Minibinder design against a Burkholderiaceae MarR family regulator

The target is a DNA-binding MarR family transcriptional regulator from Burkholderiaceae.

Target sequence: MIKTMEKRRTPLAKQAGSTKTGAPPSRVSYVVGQLDRLLKRSLIDVLGEFGLTLPQFTALSVISASGAMTNAKLAERSFITPQSANEVVKTMEANGWVGRVGHPTHGRLIHLFLTDEGRRVLRECDSAIDALEASMLDGVTEIPVDTLRKVLQRCVSNLRG

Starting binder sequence: QSEEEEIKELAEKYKSSGGQFELRYLKEGNIYQAFFFSDENEDEALVFRGDSKKFKKLLKALLKAGKGLDEEELKELLEEIEEEE

Structure prediction before any mutation:
Amino acid sequence: MIKTMEKRRTPLAKQAGSTKTGAPPSRVSYVVGQLDRLLKRSLIDVLGEFGLTLPQFTALSVISASGAMTNAKLAERSFITPQSANEVVKTMEANGWVGRVGHPTHGRLIHLFLTDEGRRVLRECDSAIDALEASMLDGVTEIPVDTLRKVLQRCVSNLRG
Amino acid sequence: QSEEEEIKELAEKYKSSGGQFELRYLKEGNIYQAFFFSDENEDEALVFRGDSKKFKKLLKALLKAGKGLDEEELKELLEEIEEEE
């Protein structure tokens, strides 16, 4: 019985360049996953102090970076469905963060823009997020922060195709 | 971003566009919020926000760029803003 289960033994020295002594180091992808989960949790806590969800913050940031846009374009750039974007916008409009302006020749084509209150809330969140990032990077001396950023950006680019 | 850089960036986007722009703006007191809608991209608009002094600088820069918005409309808007001062 037990011998049959041992049939799946894989040769350790299968290929050159795959040699390990002692405990294997954690994969970079595993560490990135751990960091992502912890950072996302911290972001939610920080944003919650300003009454924002992560999707709302993303939407405000996208609108701020681009100017004014339709709900469809917001959904596209935020990587959410148009229905989800509409729900996020309803809440942000109710809070006074987002306004509407009609297209001059396509009057039913409504564009979303940030109000002054929306801009203010986004600035305060950005400041708090900068503090969170500084805390995350505390004691990082092995490489310059800009180098770390470039390496991670390359990894993102490699996977995005 | 500085006022001058913002105006230059918007004017460059306007100049490099192959399409026509239409302007809508909101005015409250001395603050203008202007929306520039391109016939090439119905889903996005360029946005400017500033006082009348900054808005005049922008409109003059757009006149120099020479495309998109009607030159006569821009001149009329500039005159209207100057009369309110």

All structures and outcomes here are computed predictions, and none has been confirmed by experiment.

The first step scores Phe37Asp with Asp43Thr against the starting binder, our initial reference, and the predicted verdict is strongly detrimental. Binder Phe37, on the second strand, packs against target His103, Pro104 and His111, while the loop residue Asp43 hydrogen-bonds to target Thr70 and rests against Lys73. The variant has no reliable placement on the target. A charge in place of the ring probably suits that patch poorly, though either swap could be responsible.

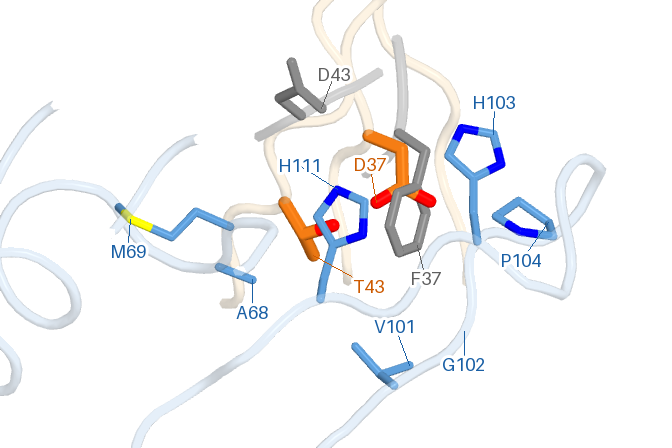
Phe37Asp and Asp43Thr overlaid on the reference pose near target His103, Pro104 and His111, with old side chains gray, new ones orange and target residues blue. In every panel, a dashed line is a polar contact in that particular model; the text counts only contacts that most of the models share.

Carrying Phe37Gly and Ala45Thr, the binder is predicted to be severely impaired in binding. Glycine removes the ring altogether, and a branched threonine may crowd the loop where binder Ala45 forms a backbone hydrogen bond with target Ala68. The model settles on no convincing complex.

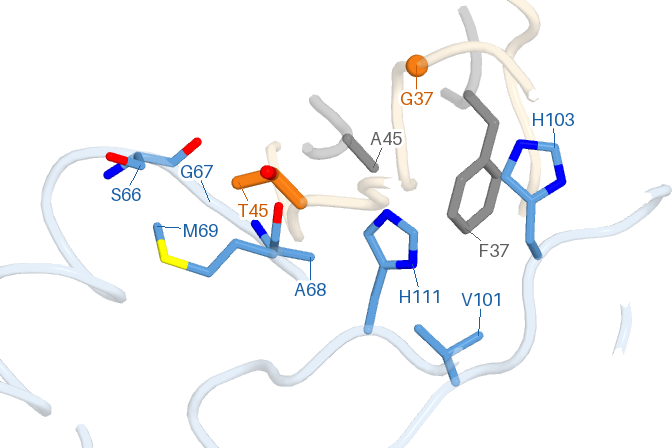
Phe37Gly and Ala45Thr overlaid on the reference pose near target Ala68, His103 and His111.

With Glu22Asp and Asp43Met, the binder is expected to grip the target worse. Binder Glu22, on the first strand, lies against target Pro104, and aspartate has less reach. Methionine cannot reproduce the side-chain hydrogen bond from Asp43 to target Thr70. Either might matter, but the pose is too uncertain to tell.

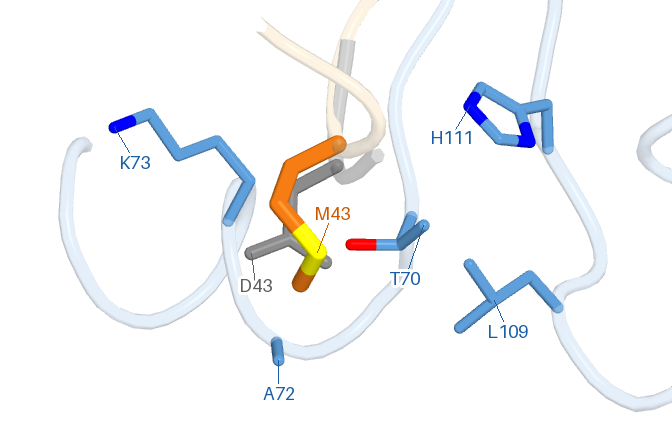
Asp43Met beside target Thr70 and Lys73.

Compared with the reference, the binder carrying Arg24Lys shows a predicted gain in affinity. Both side chains at this first-strand position hydrogen-bond to the backbone of target Gly102, but arginine packs on Pro104 and lysine on Val101. The slimmer lysine may fit better along the target's strand. This variant becomes the reference.

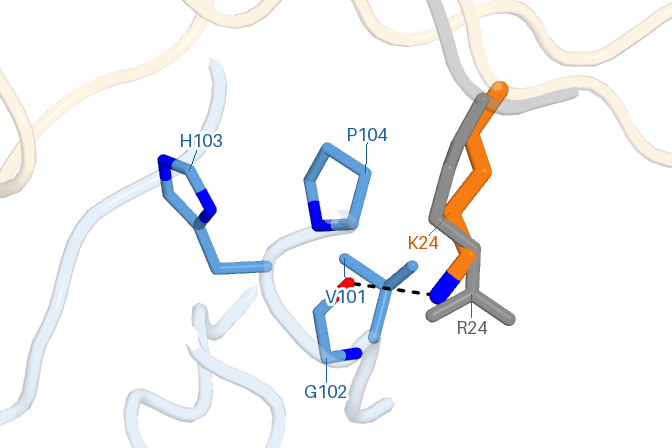
Arg24Lys beside target Val101, Gly102 and Pro104.

The next step scores Glu42Leu, and the computed verdict is strongly detrimental. In the binder's loop, Glu42 hydrogen-bonds to target His106, packs against His106 and Leu109, and meets His111 through its backbone. Leucine cannot make the side-chain bond, but with no dependable pose for the variant, the cause is unresolved. The reference stays.

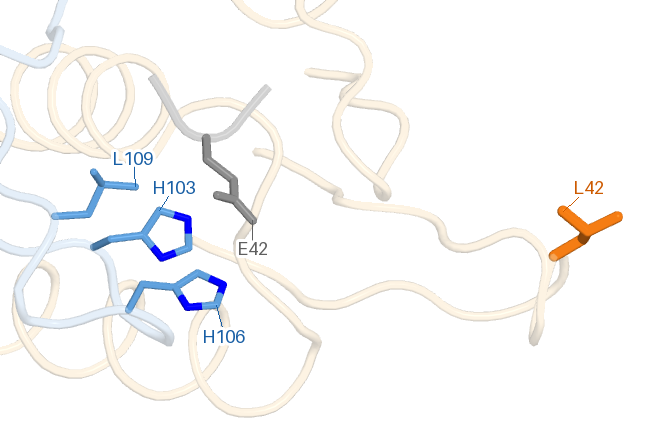
Glu42Leu overlaid on the reference pose near target His103, His106 and Leu109.

Carrying Glu22Leu and Glu44Gln, the binder is essentially unchanged in predicted binding. Leu22 still packs on target Pro104 but drops the glutamate's hydrogen bond to Thr105. In the loop, Gln44 stays against target Lys73, trades a salt bridge with Arg77 for a hydrogen bond, and reaches the backbone of Ser66. Binder Asp43 also loses a hydrogen bond to target Thr70. Gains and losses may cancel, and neither swap is kept.

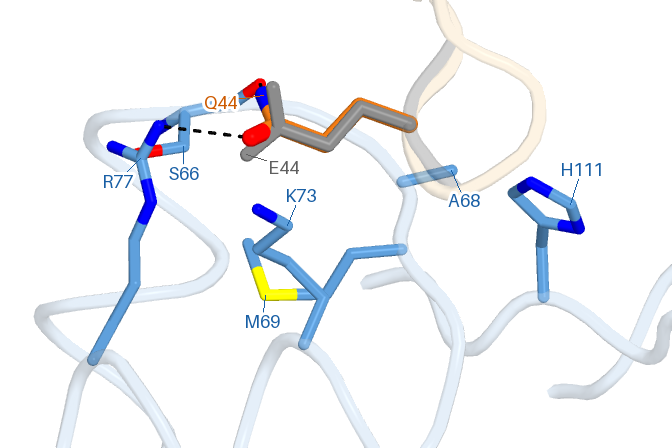
Glu44Gln beside target Ser66, Lys73 and Arg77.

With Lys13Arg and Asp43Arg, the modelled binder grips the target worse. Lys13, in the binder's first helix, only grazes target Ala65, and Arg13 makes no lasting contact. Arg43 keeps the backbone bond and packing but loses the side-chain bond to target Thr70, and it puts a positive charge beside Lys73, a plausible cost. Elsewhere, binder Gln33 and Arg49 pick up contacts with target Arg119, while binder Glu28 approaches the similarly charged target Asp116.

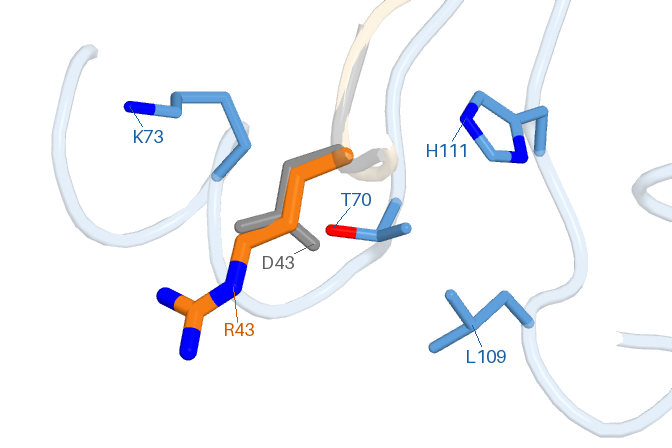
Asp43Arg beside target Thr70 and Lys73.

Relative to the reference, the binder carrying Phe35Arg and Val47Ala shows a large loss of predicted affinity. Binder Phe35, on the second strand, covers target Ala68, Val101 and Phe113, and Val47, on the third, sits on Gly67 and Ala68. No credible complex emerges. Adding a charge to this nonpolar patch while shrinking its neighbor probably spoils the packing.

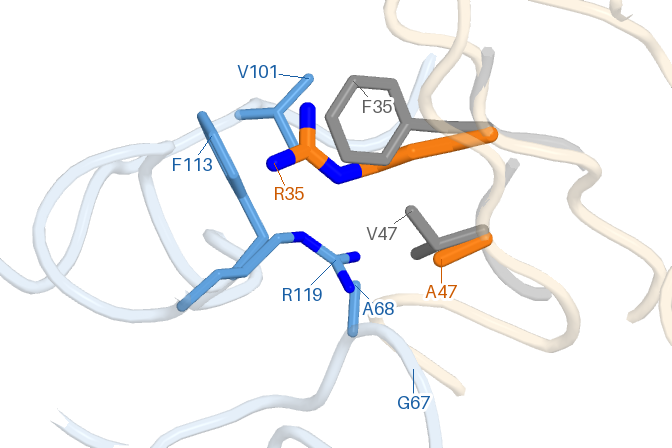
Phe35Arg and Val47Ala overlaid on the reference pose near target Gly67, Ala68, Val101 and Phe113.

Scored on its own, Phe37Leu is predicted to be strongly detrimental. In the reference, the binder's ring touches target Val101, His103, Pro104 and His111, whereas the leucine variant finds no reliable pose. Since leucine is also hydrophobic, the site seems to need the size or flat face of an aromatic ring, which also fits the aspartate and glycine results.

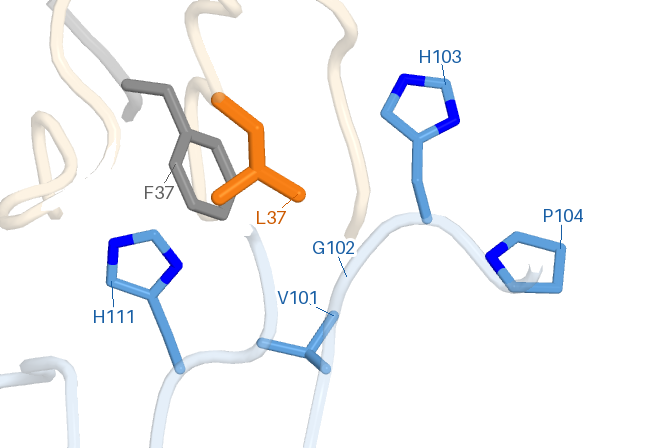
Phe37Leu beside target Val101, His103, Pro104 and His111.

Carrying Gln33Asn and Glu42Leu, the binder is improved in predicted binding. On the second strand, Gln33 packs on target Phe113, while the shorter Asn33 only brushes Phe113 and Leu114. Leu42 gives up the hydrogen bond to target His106 but keeps the packing and the backbone bond to His111, and adds packing on His103. Binder Arg49 also comes to rest on target Arg119. Glu42Leu alone fares much worse on the same reference, so Asn33 makes the difference in this pairing, although the contacts do not explain how. Both swaps enter the reference.

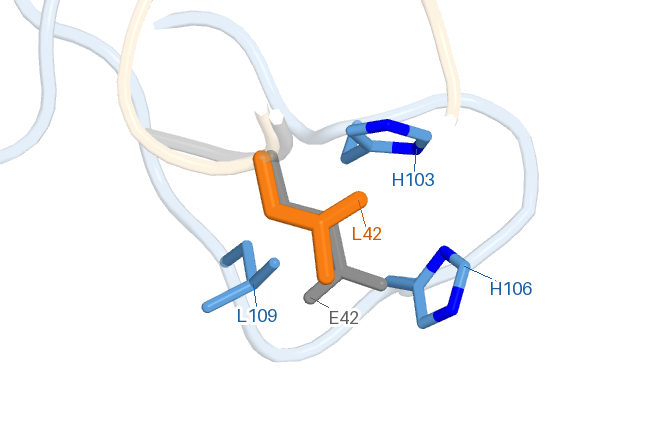
Glu42Leu beside target His103, His106 and Leu109.

With Asp39Glu and Arg49Trp, the binder is predicted to grip the target better. Loop residue Asp39 hardly reaches target Thr105 and His106, and the longer glutamate hydrogen-bonds to both. On the third strand, Arg49 forms a salt bridge with target Asp116 but lies close to the positive Arg119. Tryptophan gives up the bridge and packs on Arg119 without the repulsion. Either swap could account for the gain, and both are carried forward.

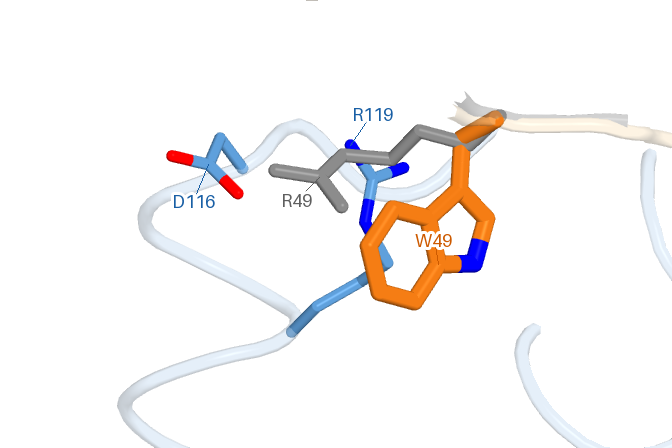
Arg49Trp beside target Asp116 and Arg119.

Against this new reference, the binder carrying Glu22Ser and Trp49Arg shows a large predicted loss of affinity. Ser22 still touches target Pro104, though with less surface to offer. Arg49 restores both the salt bridge to target Asp116 and the like-charge approach to Arg119. This fits a preference for tryptophan, but the serine may share the blame.

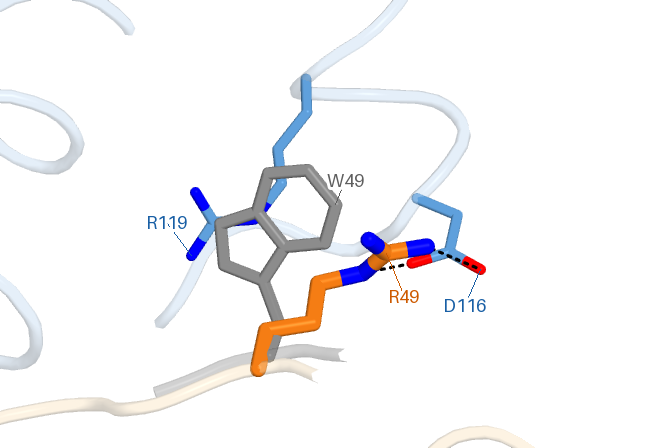
Trp49Arg beside target Asp116 and Arg119.

The next step scores Tyr14Leu with Ser16Ala, and the computed verdict is inconsequential. Both positions lie in the binder's first helix and make no persistent target contact before or after, which likely explains the small effect. Neither swap is kept.

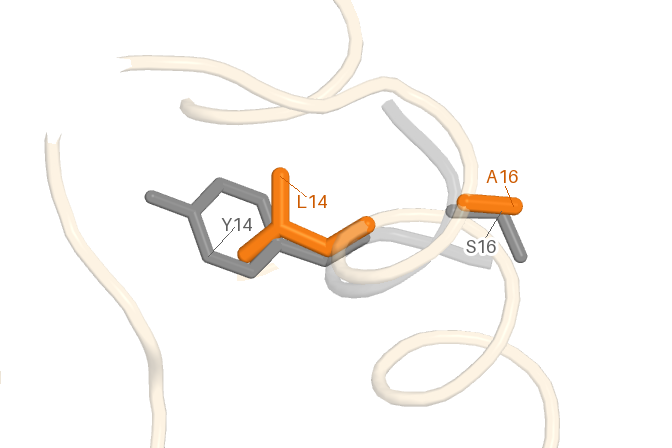
Tyr14Leu and Ser16Ala, with no target residue near enough to draw.

Carrying Asp43Glu and Glu44Val, the binder is severely impaired in predicted binding. Glutamate lengthens the side chain that bonds to target Thr70, and valine cannot form Glu44's salt bridge with target Arg77. The variant's placement is uncertain. Given the neutral result with Gln44, this loop may depend more on well-placed polar groups than on a charge at position 44.

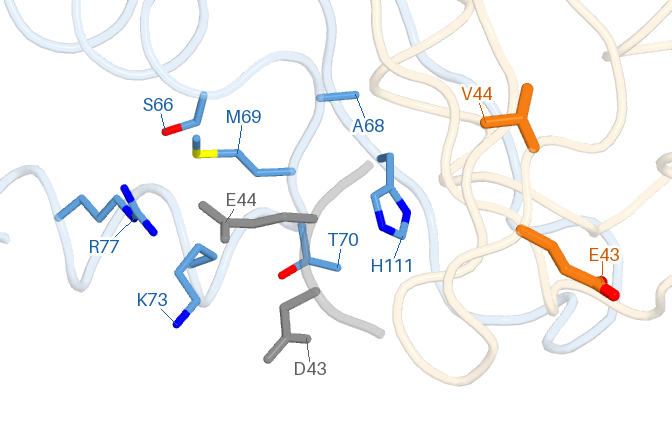
Asp43Glu and Glu44Val overlaid on the reference pose near target Thr70, Lys73 and Arg77.

With Leu26Lys and Glu39Ala, the binder is expected to grip the target far worse. Binder Leu26, on the first strand, packs on target Phe113, where a charge is probably unwelcome, and alanine cannot make Glu39's hydrogen bonds to target Thr105 and His106. No trustworthy pose results, and the two effects cannot be separated.

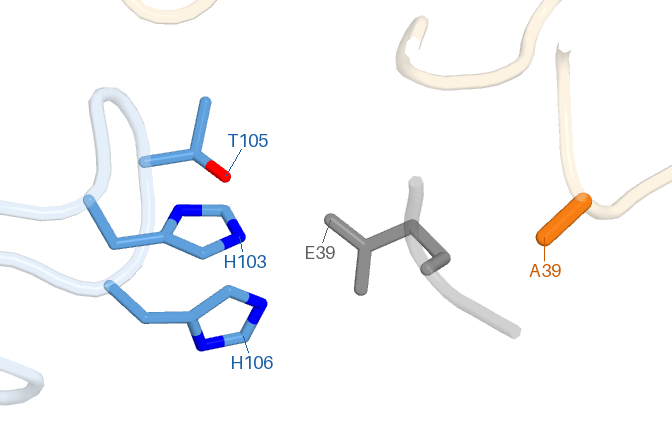
Glu39Ala overlaid on the reference pose near target His103, Thr105 and His106.

The best design overall carries Arg24Lys, Gln33Asn, Asp39Glu, Glu42Leu and Arg49Trp. It is predicted to bind far better than the start, with a confidently modelled interface.

Final binder sequence: QSEEEEIKELAEKYKSSGGQFELKYLKEGNIYNAFFFSEENLDEALVFWGDSKKFKKLLKALLKAGKGLDEEELKELLEEIEEEE

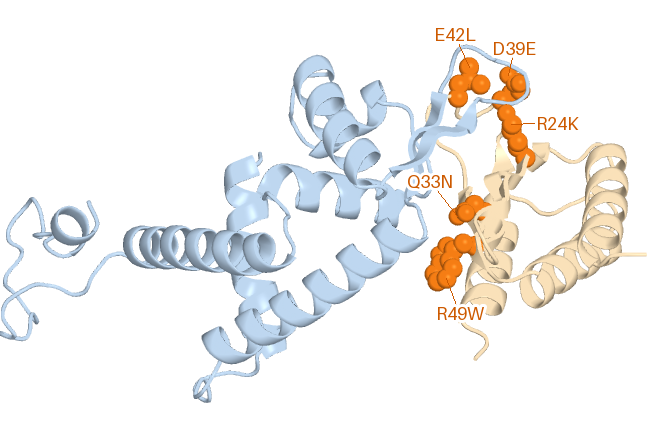
The final complex, with the target pale blue, the binder pale orange and side chains that differ from the start as orange spheres.

For this target, the predictions favor a binder sheet with a nonpolar center. Phe37, against target His103, Pro104 and His111, has the clearest support, since even leucine fares much worse. Binder Phe35, Val47 and Leu26 cover the patch formed by target Gly67, Ala68, Val101 and Phe113, though they are only tested in paired swaps.

Around that center, the predictions favor binder Lys24 reaching the backbone of target Gly102, Glu39 reaching Thr105 and His106, and Trp49 lying on Arg119. Binder Leu42 is favored only alongside Asn33, which hydrogen-bonds to target Arg119 in the final model. In the binder's loop, they favor a short, acidic Asp43 at target Thr70, a polar residue at position 44 near Arg77, and a small Ala45 at Ala68, again on evidence from pairs. They argue against losing the ring at binder position 37, putting charge on the nonpolar patch, and placing positive side chains beside target Lys73 or Arg119.